Substitutions in a minibinder against an archaeal Roadblock/LAMTOR2 protein

The target is a Roadblock/LAMTOR2 domain-containing protein from Archaea: MEILSRIDEATNLLEDLQQRVPDLNDLAIARTNGLIIVSLRKSISVGDNKSERLLGGMASALFSISKRAAEKLLKGNFNSLNIEIDTGNIFLIYTGKVILIALTKKDPNLGLLSLELEDAAEKLNTIFK

We start from this 84-residue minibinder: DAIEQFKQALKFLAINMIAFINAAPDSDKKGKKQLAKLLKDFKTVAKKLQKFLDSPDEKAEKKLAKAVKKAKKNIKKYKKNKKQ

A model of the two together, with the target as the first chain:
């Protein structure tokens, strides 16, 4: 009951975020071990558990590598990353308990994205204490 | 240096992740085979990158570079086919 309420609250948060920020293609929330908690994927995204596990595993691997690099190469704590590629951006934001994953279109409004994603991460930190 | 090699490999992993997410729902038989290669390449690059971060010696660097080179070739093939 309480877990389902938190998932519903997080889903509503991501749905509202996607409406307000048209540059967003996909949003997801994952635990650090790769378990997807909420996923808002566009179009005919299928409920294939194997595909969802692989997506979660990819996000978990990126988080783990980035955290290790921050510690070993930069002597720091990982907070977030933004990877710009030719087809869009990948944002991974660590909220302290879960990972917020955002995939964007090419050439997004970075100012708006930064503000909205940071706000969402703070709210997620409250939801998933 | 190690930071630049990390950035290049991380960017490559991100490209594979996006390719998988974008292609999986609508893939035909040929596209599914290419996605399987991209996924395999992602796992290989991720494994070699973790080994490089743990022990950034010349041997680990060469293995990582080889994995990235192979994966870049497969991404080029995927992009060419997607334009159809």
């Amino acid at each position: 009951m309480e877990i389902l309420s938190r998932i519903d609250e997080a889903t509503n948060l991501l749905e509202d975020l996607q409406q307000r920020v048209p540059d967003l293609n996909d949003l997801a929330i994952a635990r650090t071990n790769g378990l997807i908690i909420v996923s808002l994927r566009k179009s005919i995204s299928v409920g294939d558990n194997k595909s969802e596990r692989l997506l979660g595993g990819m996000a978990s691997a990126l988080f783990s590598i980035s955290k290790r690099a921050a510690e070993k190469l930069l002597k720091g704590n990982f907070n977030s990353l933004n990877i710009e590629i030719d087809t869009g951006n990948i944002f991974l934001i660590y909220t302290g308990k879960v990972i917020l994953i955002a995939l964007t279109k090419k050439d997004p409004n970075l100012g708006l994205l930064s503000l909205e994603l940071e706000d969402a991460a703070e709210k997620l930190n409250t939801i998933f204490k | 240096d190690a930071i630049e090699q990390f950035k290049q490999a991380l960017k490559f992993l991100a490209i594979n992740m996006i390719a998988f997410i974008n292609a999986a729902p609508d893939s035909d038989k040929k596209g599914k085979k290419q996605l399987a290669k991209l996924l395999k390449d992602f796992k290989t690059v991720a494994k070699k990158l973790q080994k490089f971060l743990d022990s950034p010696d010349e041997k680990a660097e060469k293995k990582l570079a080889k994995a990235v080179k192979k994966a870049k070739k497969n991404i080029k093939k995927y992009k060419k086919n997607k334009k159809q």

Every structure and binding outcome here is a computed prediction, with no experiment behind it.

1. Introduce I18L, in the binder's first helix, and what you get is a large improvement in predicted binding. The starting design cannot be placed reliably on the target, so we have no old contacts to compare. Leu18 settles against the target's Ile85, Gly88, Ile90 and Leu103, a mostly hydrophobic patch on its strands. Leucine branches farther from the backbone than isoleucine and is more at home in a helix, either of which may help. This design becomes our reference, the one we build on.

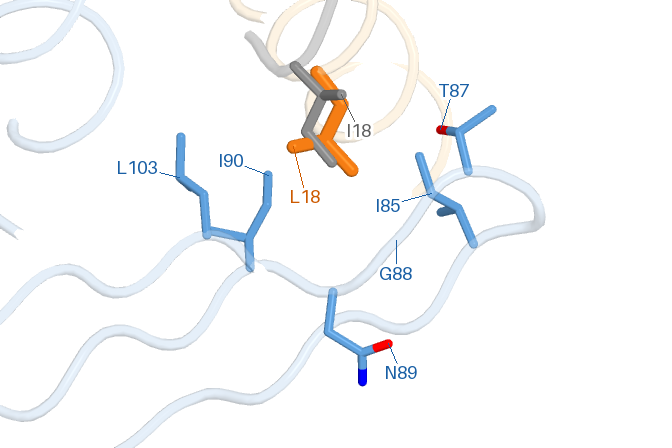
I18L, with the old side chain in gray, the new one in orange, and target residues including Ile85, Gly88, Ile90 and Leu103 in blue. Only one of the repeated predictions is pictured each time, with dashes for its possible hydrogen bonds; the text counts only contacts that most of the models share.

2. Relative to the reference, K11R, also in the first helix, is predicted to bind about the same. Lys11 only grazes the target's Ile85, whereas Arg11 rests against it and donates a hydrogen bond to the backbone of target Glu84. Perhaps the cost of pinning down a long, flexible side chain cancels the gain. We keep lysine.

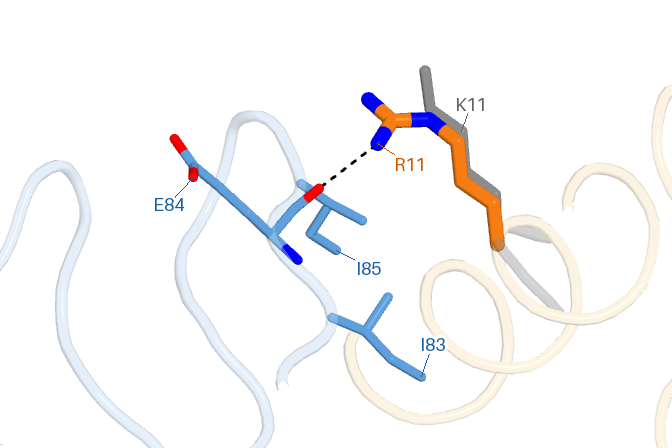
K11R beside target Ile83, Glu84 and Ile85.

3. The modelled complex with F42V, in the second helix, is likely looser than with the reference. Phe42 lies against the target's helical residues Met58 and Ala61, while the shorter valine keeps no lasting contact. Packing also shuffles along the binder's first helix, with gains at Leu10 and Ile21 and losses at Leu13 and Met17. The ring's reach seems to matter, and Phe42 stays.

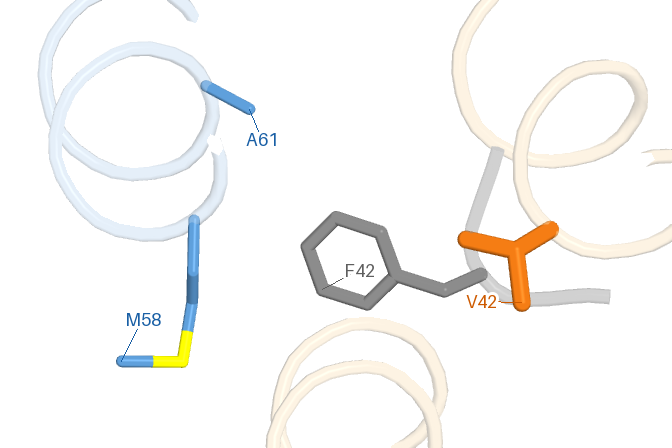
F42V with target Met58 and Ala61.

4. What is modelled in this round is L13R, in the first helix, and it appears to impair binding severely. Leu13 sits against the target's Leu62; with arginine, the binder has no dependable placement at all. A plausible reading is that this greasy surface offers a charged group nothing in return for the water it must shed. We keep leucine.

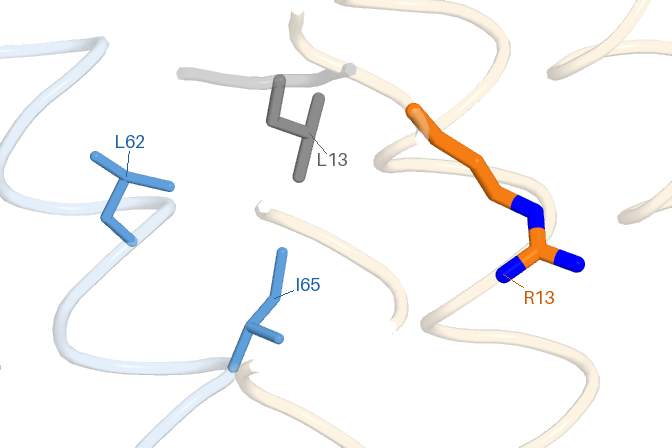
The L13R variant laid onto the earlier design's pose, near target Leu62 and Ile65.

5. Introduce M17V, a helical turn farther along, and you get a steep decline in predicted binding. Met17 spans the target's helical Met58 and Ala59 and its strand residue Ile90. The valine variant cannot be positioned with confidence. Presumably a short, branched side chain cannot bridge helix and strand as flexible methionine does, so the reference stands.

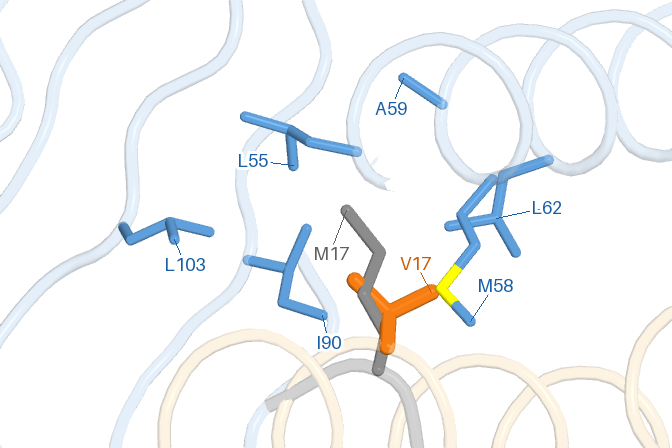
M17V among target residues including Met58, Ala59 and Ile90.

6. Relative to the reference, P25N, in the first helix, is expected to bind worse. Pro25 leans on the target's Ser45, while Asn25 merely brushes target Ser43. Binder Met17 also loses target Ile90, and binder Ile21 loses target Leu103. Proline's rigid ring may hold a local shape that keeps those neighbours seated, and we retain it.

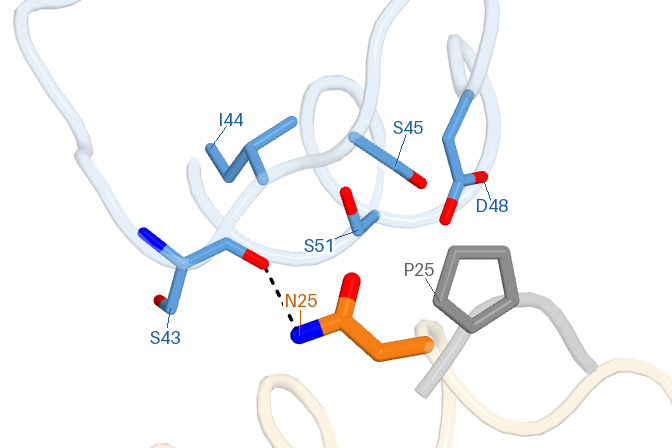
P25N, with the old binder laid onto the new pose, near target Ser43, Ile44 and Ser45.

7. The computed complex with A14V, in the first helix, is likely far looser than with the reference. Ala14 touches the target's Ile83, and valine reaches target Leu62 and Ile90 as well, but binder Phe20 comes away from target Leu54. So a residue can touch more while the design fares worse. The extra bulk may wedge the surfaces apart, and we stay with alanine.

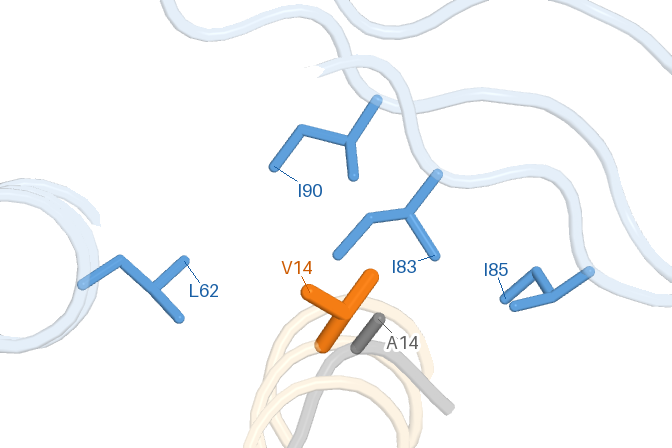
A14V with target Leu62, Ile83, Ile85 and Ile90.

8. Here we model L18F, and it appears to leave binding essentially unaffected. Phenylalanine covers the same strand patch as Leu18 and adds the target's Asn89, while binder Lys11 settles onto target Ile85. The patch seems to have room for a ring, but leucine may already supply the useful hydrophobic burial. Leu18 carries forward.

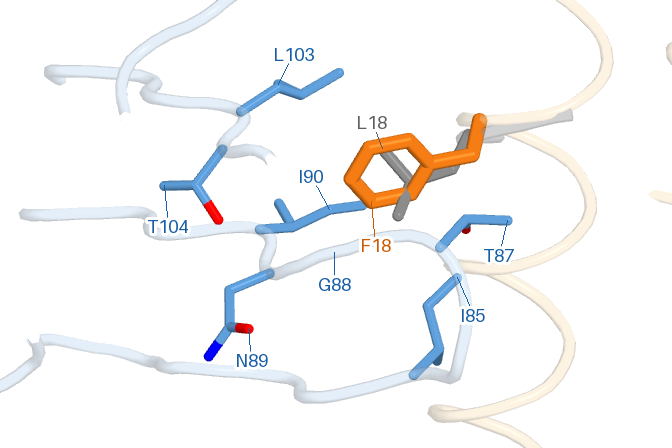
L18F against target residues including Ile85, Gly88, Asn89, Ile90 and Leu103.

9. Introduce F20I, in the first helix, and what you get is a large gain in predicted binding. Phe20 contacts the target's Leu54 and Met58, and Ile20 keeps only Met58. But look next door: binder Ile21 now nestles against both of those target residues. Removing the ring plausibly lets this neighbour fit more closely onto the target's helix. This becomes the reference, carrying I18L/F20I.

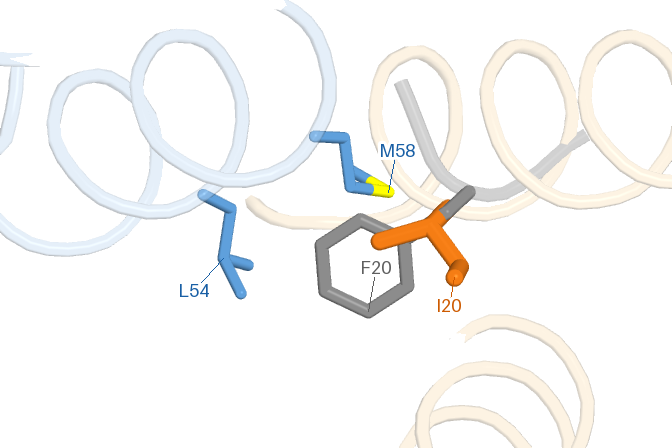
F20I beside target Leu54 and Met58.

10. Relative to the new reference, D54A, in the second helix, is predicted to bind about the same. The binder's Asp54 forms a salt bridge with target Arg68, whereas alanine only skims target Arg68 and Lys72. The bridge apparently contributes little, as is common where water competes for the charges. With nothing gained, Asp54 remains.

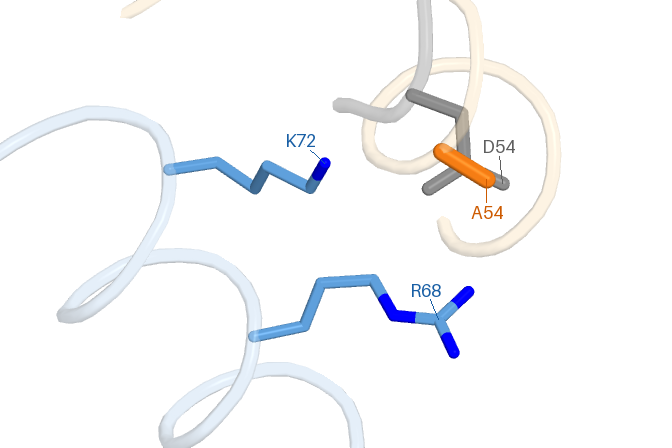
D54A with target Arg68 and Lys72.

11. The modelled complex with L49F, in the second helix, is likely much looser than with the reference. Both side chains meet the target's Ile65, so the differences lie elsewhere. Binder Leu18 loses target Gly88, binder Ile21 loses target Leu103, and binder Lys79 gives up its salt bridge to target Asp86, though binder Phe6 gains target Ser66. The larger ring may nudge the whole binder out of position. We keep Leu49.

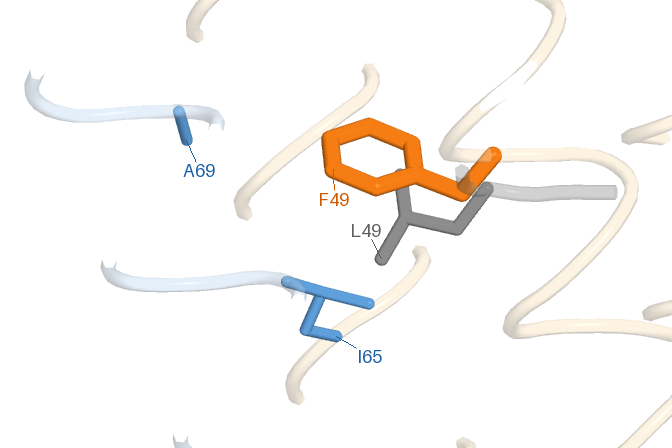
L49F near target Ile65 and Ala69.

12. What we model next is L13I, and it appears to weaken binding greatly. Leu13 rests on the target's Leu62, but isoleucine scarcely reaches that residue or target Ile65. Binder Leu10 picks up target Leu62, yet binder Met17 and Leu18 lose some strand packing, and the backbone hydrogen bond from binder Ile21 to target Arg41 disappears. Together with round 4, this suggests the site needs leucine's shape as well as its hydrophobicity. Leu13 stays.

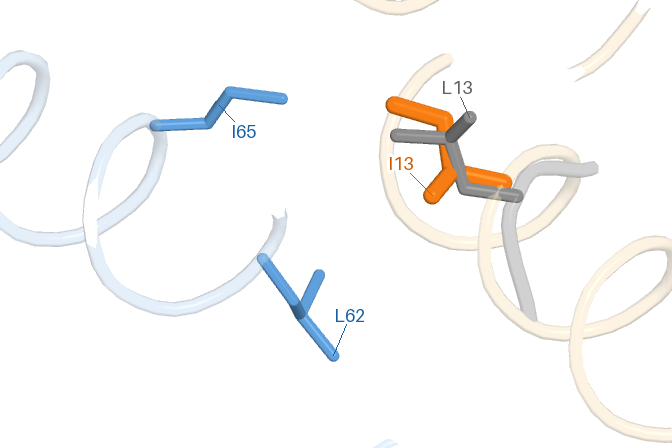
L13I with target Leu62 and Ile65.

13. Introduce D54E and you get no real shift in predicted binding. Glutamate makes the same salt bridge to the target's Arg68 that aspartate does, on a slightly longer arm. Since alanine also makes little difference, this binder position looks permissive. The reference is unchanged.

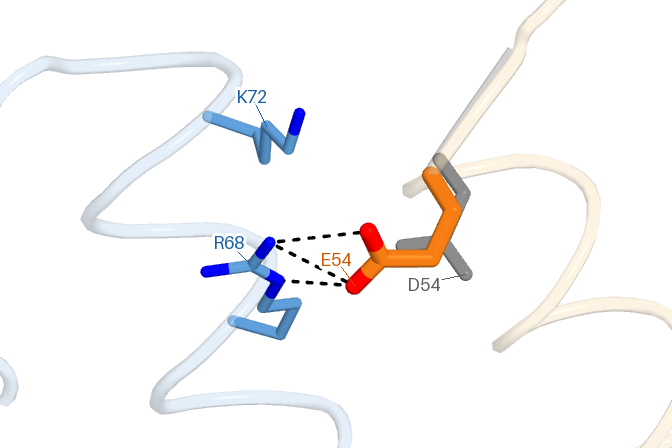
D54E beside target Arg68 and Lys72.

14. Relative to the reference, L10V, in the first helix, is expected to bind about equally well. Both leucine and valine lie against Ile83 on a target strand. A smaller hydrophobic side chain seems sufficient here, but it brings no advantage, so we continue with Leu10.

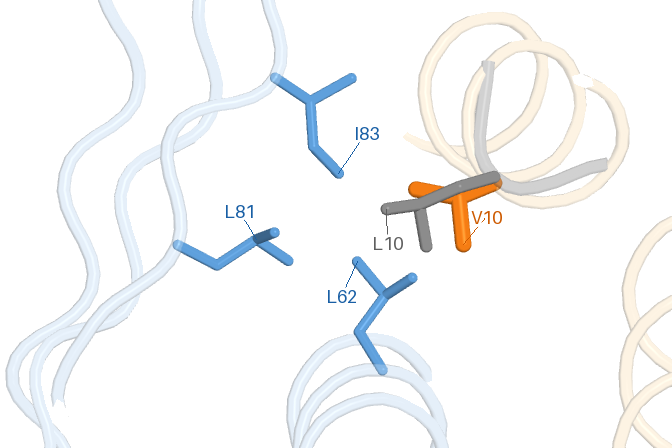
L10V with target Leu62, Leu81 and Ile83.

15. The computed complex with I15T, in the first helix, is likely about as tight as with the reference. Ile15 presses on the target's Ile85, and the smaller, more polar threonine makes only glancing contact. This packing may be peripheral, especially as binder Leu18 also covers that target residue. Ile15 is retained.

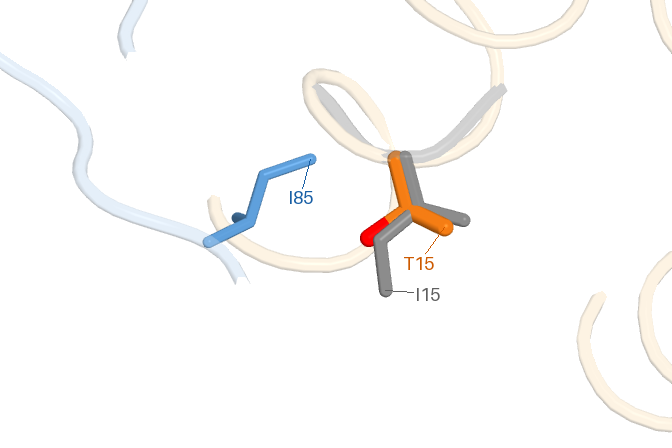
I15T next to target Ile85.

16. This round models L49W, and it appears to impair binding severely. Leu49 sits on the target's Ile65, but tryptophan, for all its size, finds no stable contact. As with phenylalanine, binder Phe6 gains target Ser66, and the salt bridge from binder Lys79 to target Asp86 goes. The repetition suggests that aromatic bulk here disturbs how the binder sits. We keep leucine.

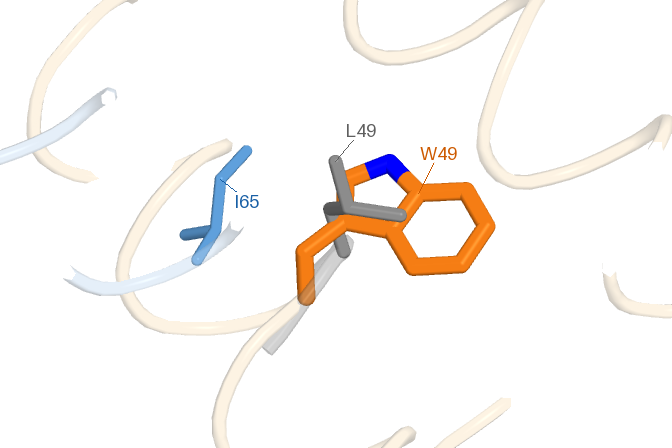
L49W next to target Ile65.

17. Introduce A14M and what you get is a large drop in predicted binding. Methionine extends beyond alanine's partner, target Ile83, to target Leu62, Leu81 and Ile90, and binder Asp54 gains a salt bridge to target Lys72. Meanwhile, binder Leu10, Met17 and Leu18 lose their holds on target Ile83, Ile90 and Gly88, respectively. As with valine, the larger residue seems to gain packing at its neighbours' expense. Ala14 stays.

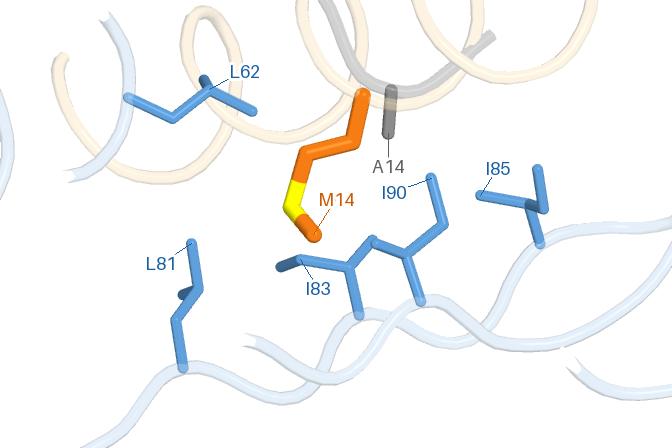
A14M among target Leu62, Leu81, Ile83, Ile85 and Ile90.

18. Relative to the reference, A24W, in the first helix, is predicted to bind better. Ala24 hardly reaches the target's Ser51 and Leu54, while tryptophan lies against both and against target Lys50. Unlike binder position 14, this site apparently has room to fill, and the broad ring can cover helical surface without displacing other contacts. We take this as the reference.

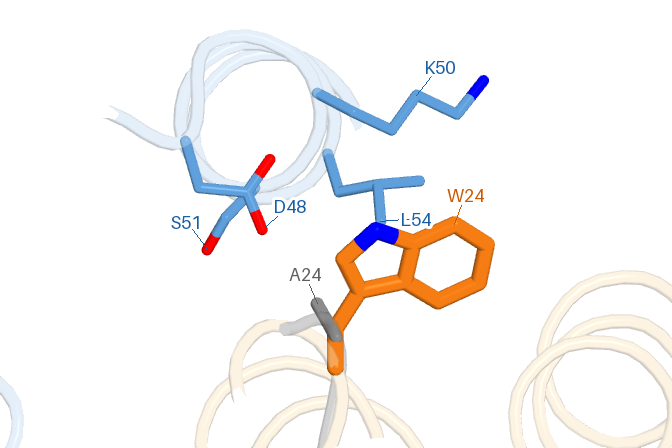
A24W with target Asp48, Lys50, Ser51 and Leu54.

19. The modelled complex with I21E, in the first helix, is likely looser than with the reference. Ile21 has a backbone hydrogen bond to the target's Arg41 and nestles among its Leu54, Leu55, Met58 and Leu103. Glutamate forms a salt bridge with that arginine and touches target Ser51, Leu54 and Leu55, but gives up Met58 and Leu103. The binder's N-terminal end gains contacts while its Leu13, Ala14 and Met17 lose some. The charge pair probably cannot repay the lost hydrophobic packing, so Ile21 stays.

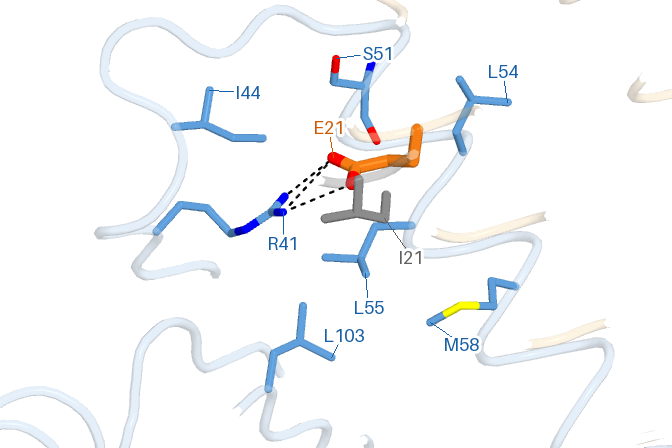
I21E among target residues including Arg41, Leu54, Leu55, Met58 and Leu103.

The best design overall is the one from round 18, carrying I18L/F20I/A24W. It has a confidently modelled interface and is predicted to bind far better than the starting design.

Here is its sequence: DAIEQFKQALKFLAINMLAIINAWPDSDKKGKKQLAKLLKDFKTVAKKLQKFLDSPDEKAEKKLAKAVKKAKKNIKKYKKNKKQ

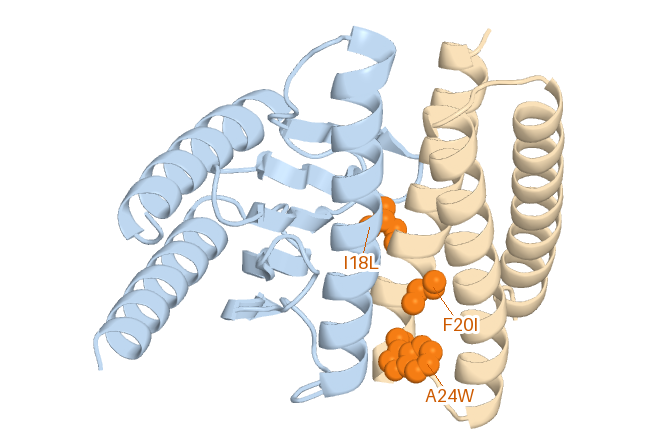
The whole final complex, with the target pale blue, the binder pale orange, and the side chains changed by I18L/F20I/A24W as orange spheres.

So what does this target want from a binder? The predictions favor a closely fitted hydrophobic face spanning its helical surface and neighbouring strands. On the binder's first helix, that means leucine at 13 against target Leu62, a small alanine at 14 against target Ile83, and a long, flexible methionine at 17 between helix and strand. Binder position 18 takes leucine or phenylalanine over the strand patch. Farther along the binder, the predictions favor isoleucine over phenylalanine at 20, hydrophobic isoleucine at 21, broad tryptophan at 24 and proline at 25. On the second helix, they favor Phe42 reaching target Met58 and Ala61, and Leu49 on target Ile65. Binder positions 10, 11, 15 and 54 tolerate the substitutions tried, and adding a hydrogen bond at 11 or removing the salt bridge at 54 changes little.

By the same predictions, a binder should avoid arginine at 13 and glutamate at 21, where charge meets hydrophobic surface, along with extra bulk at 14 and aromatic rings at 49. It should also avoid shortening 17 or 42 to valine, and using isoleucine in place of leucine at 13 or 18, where shape appears to matter even when size stays the same.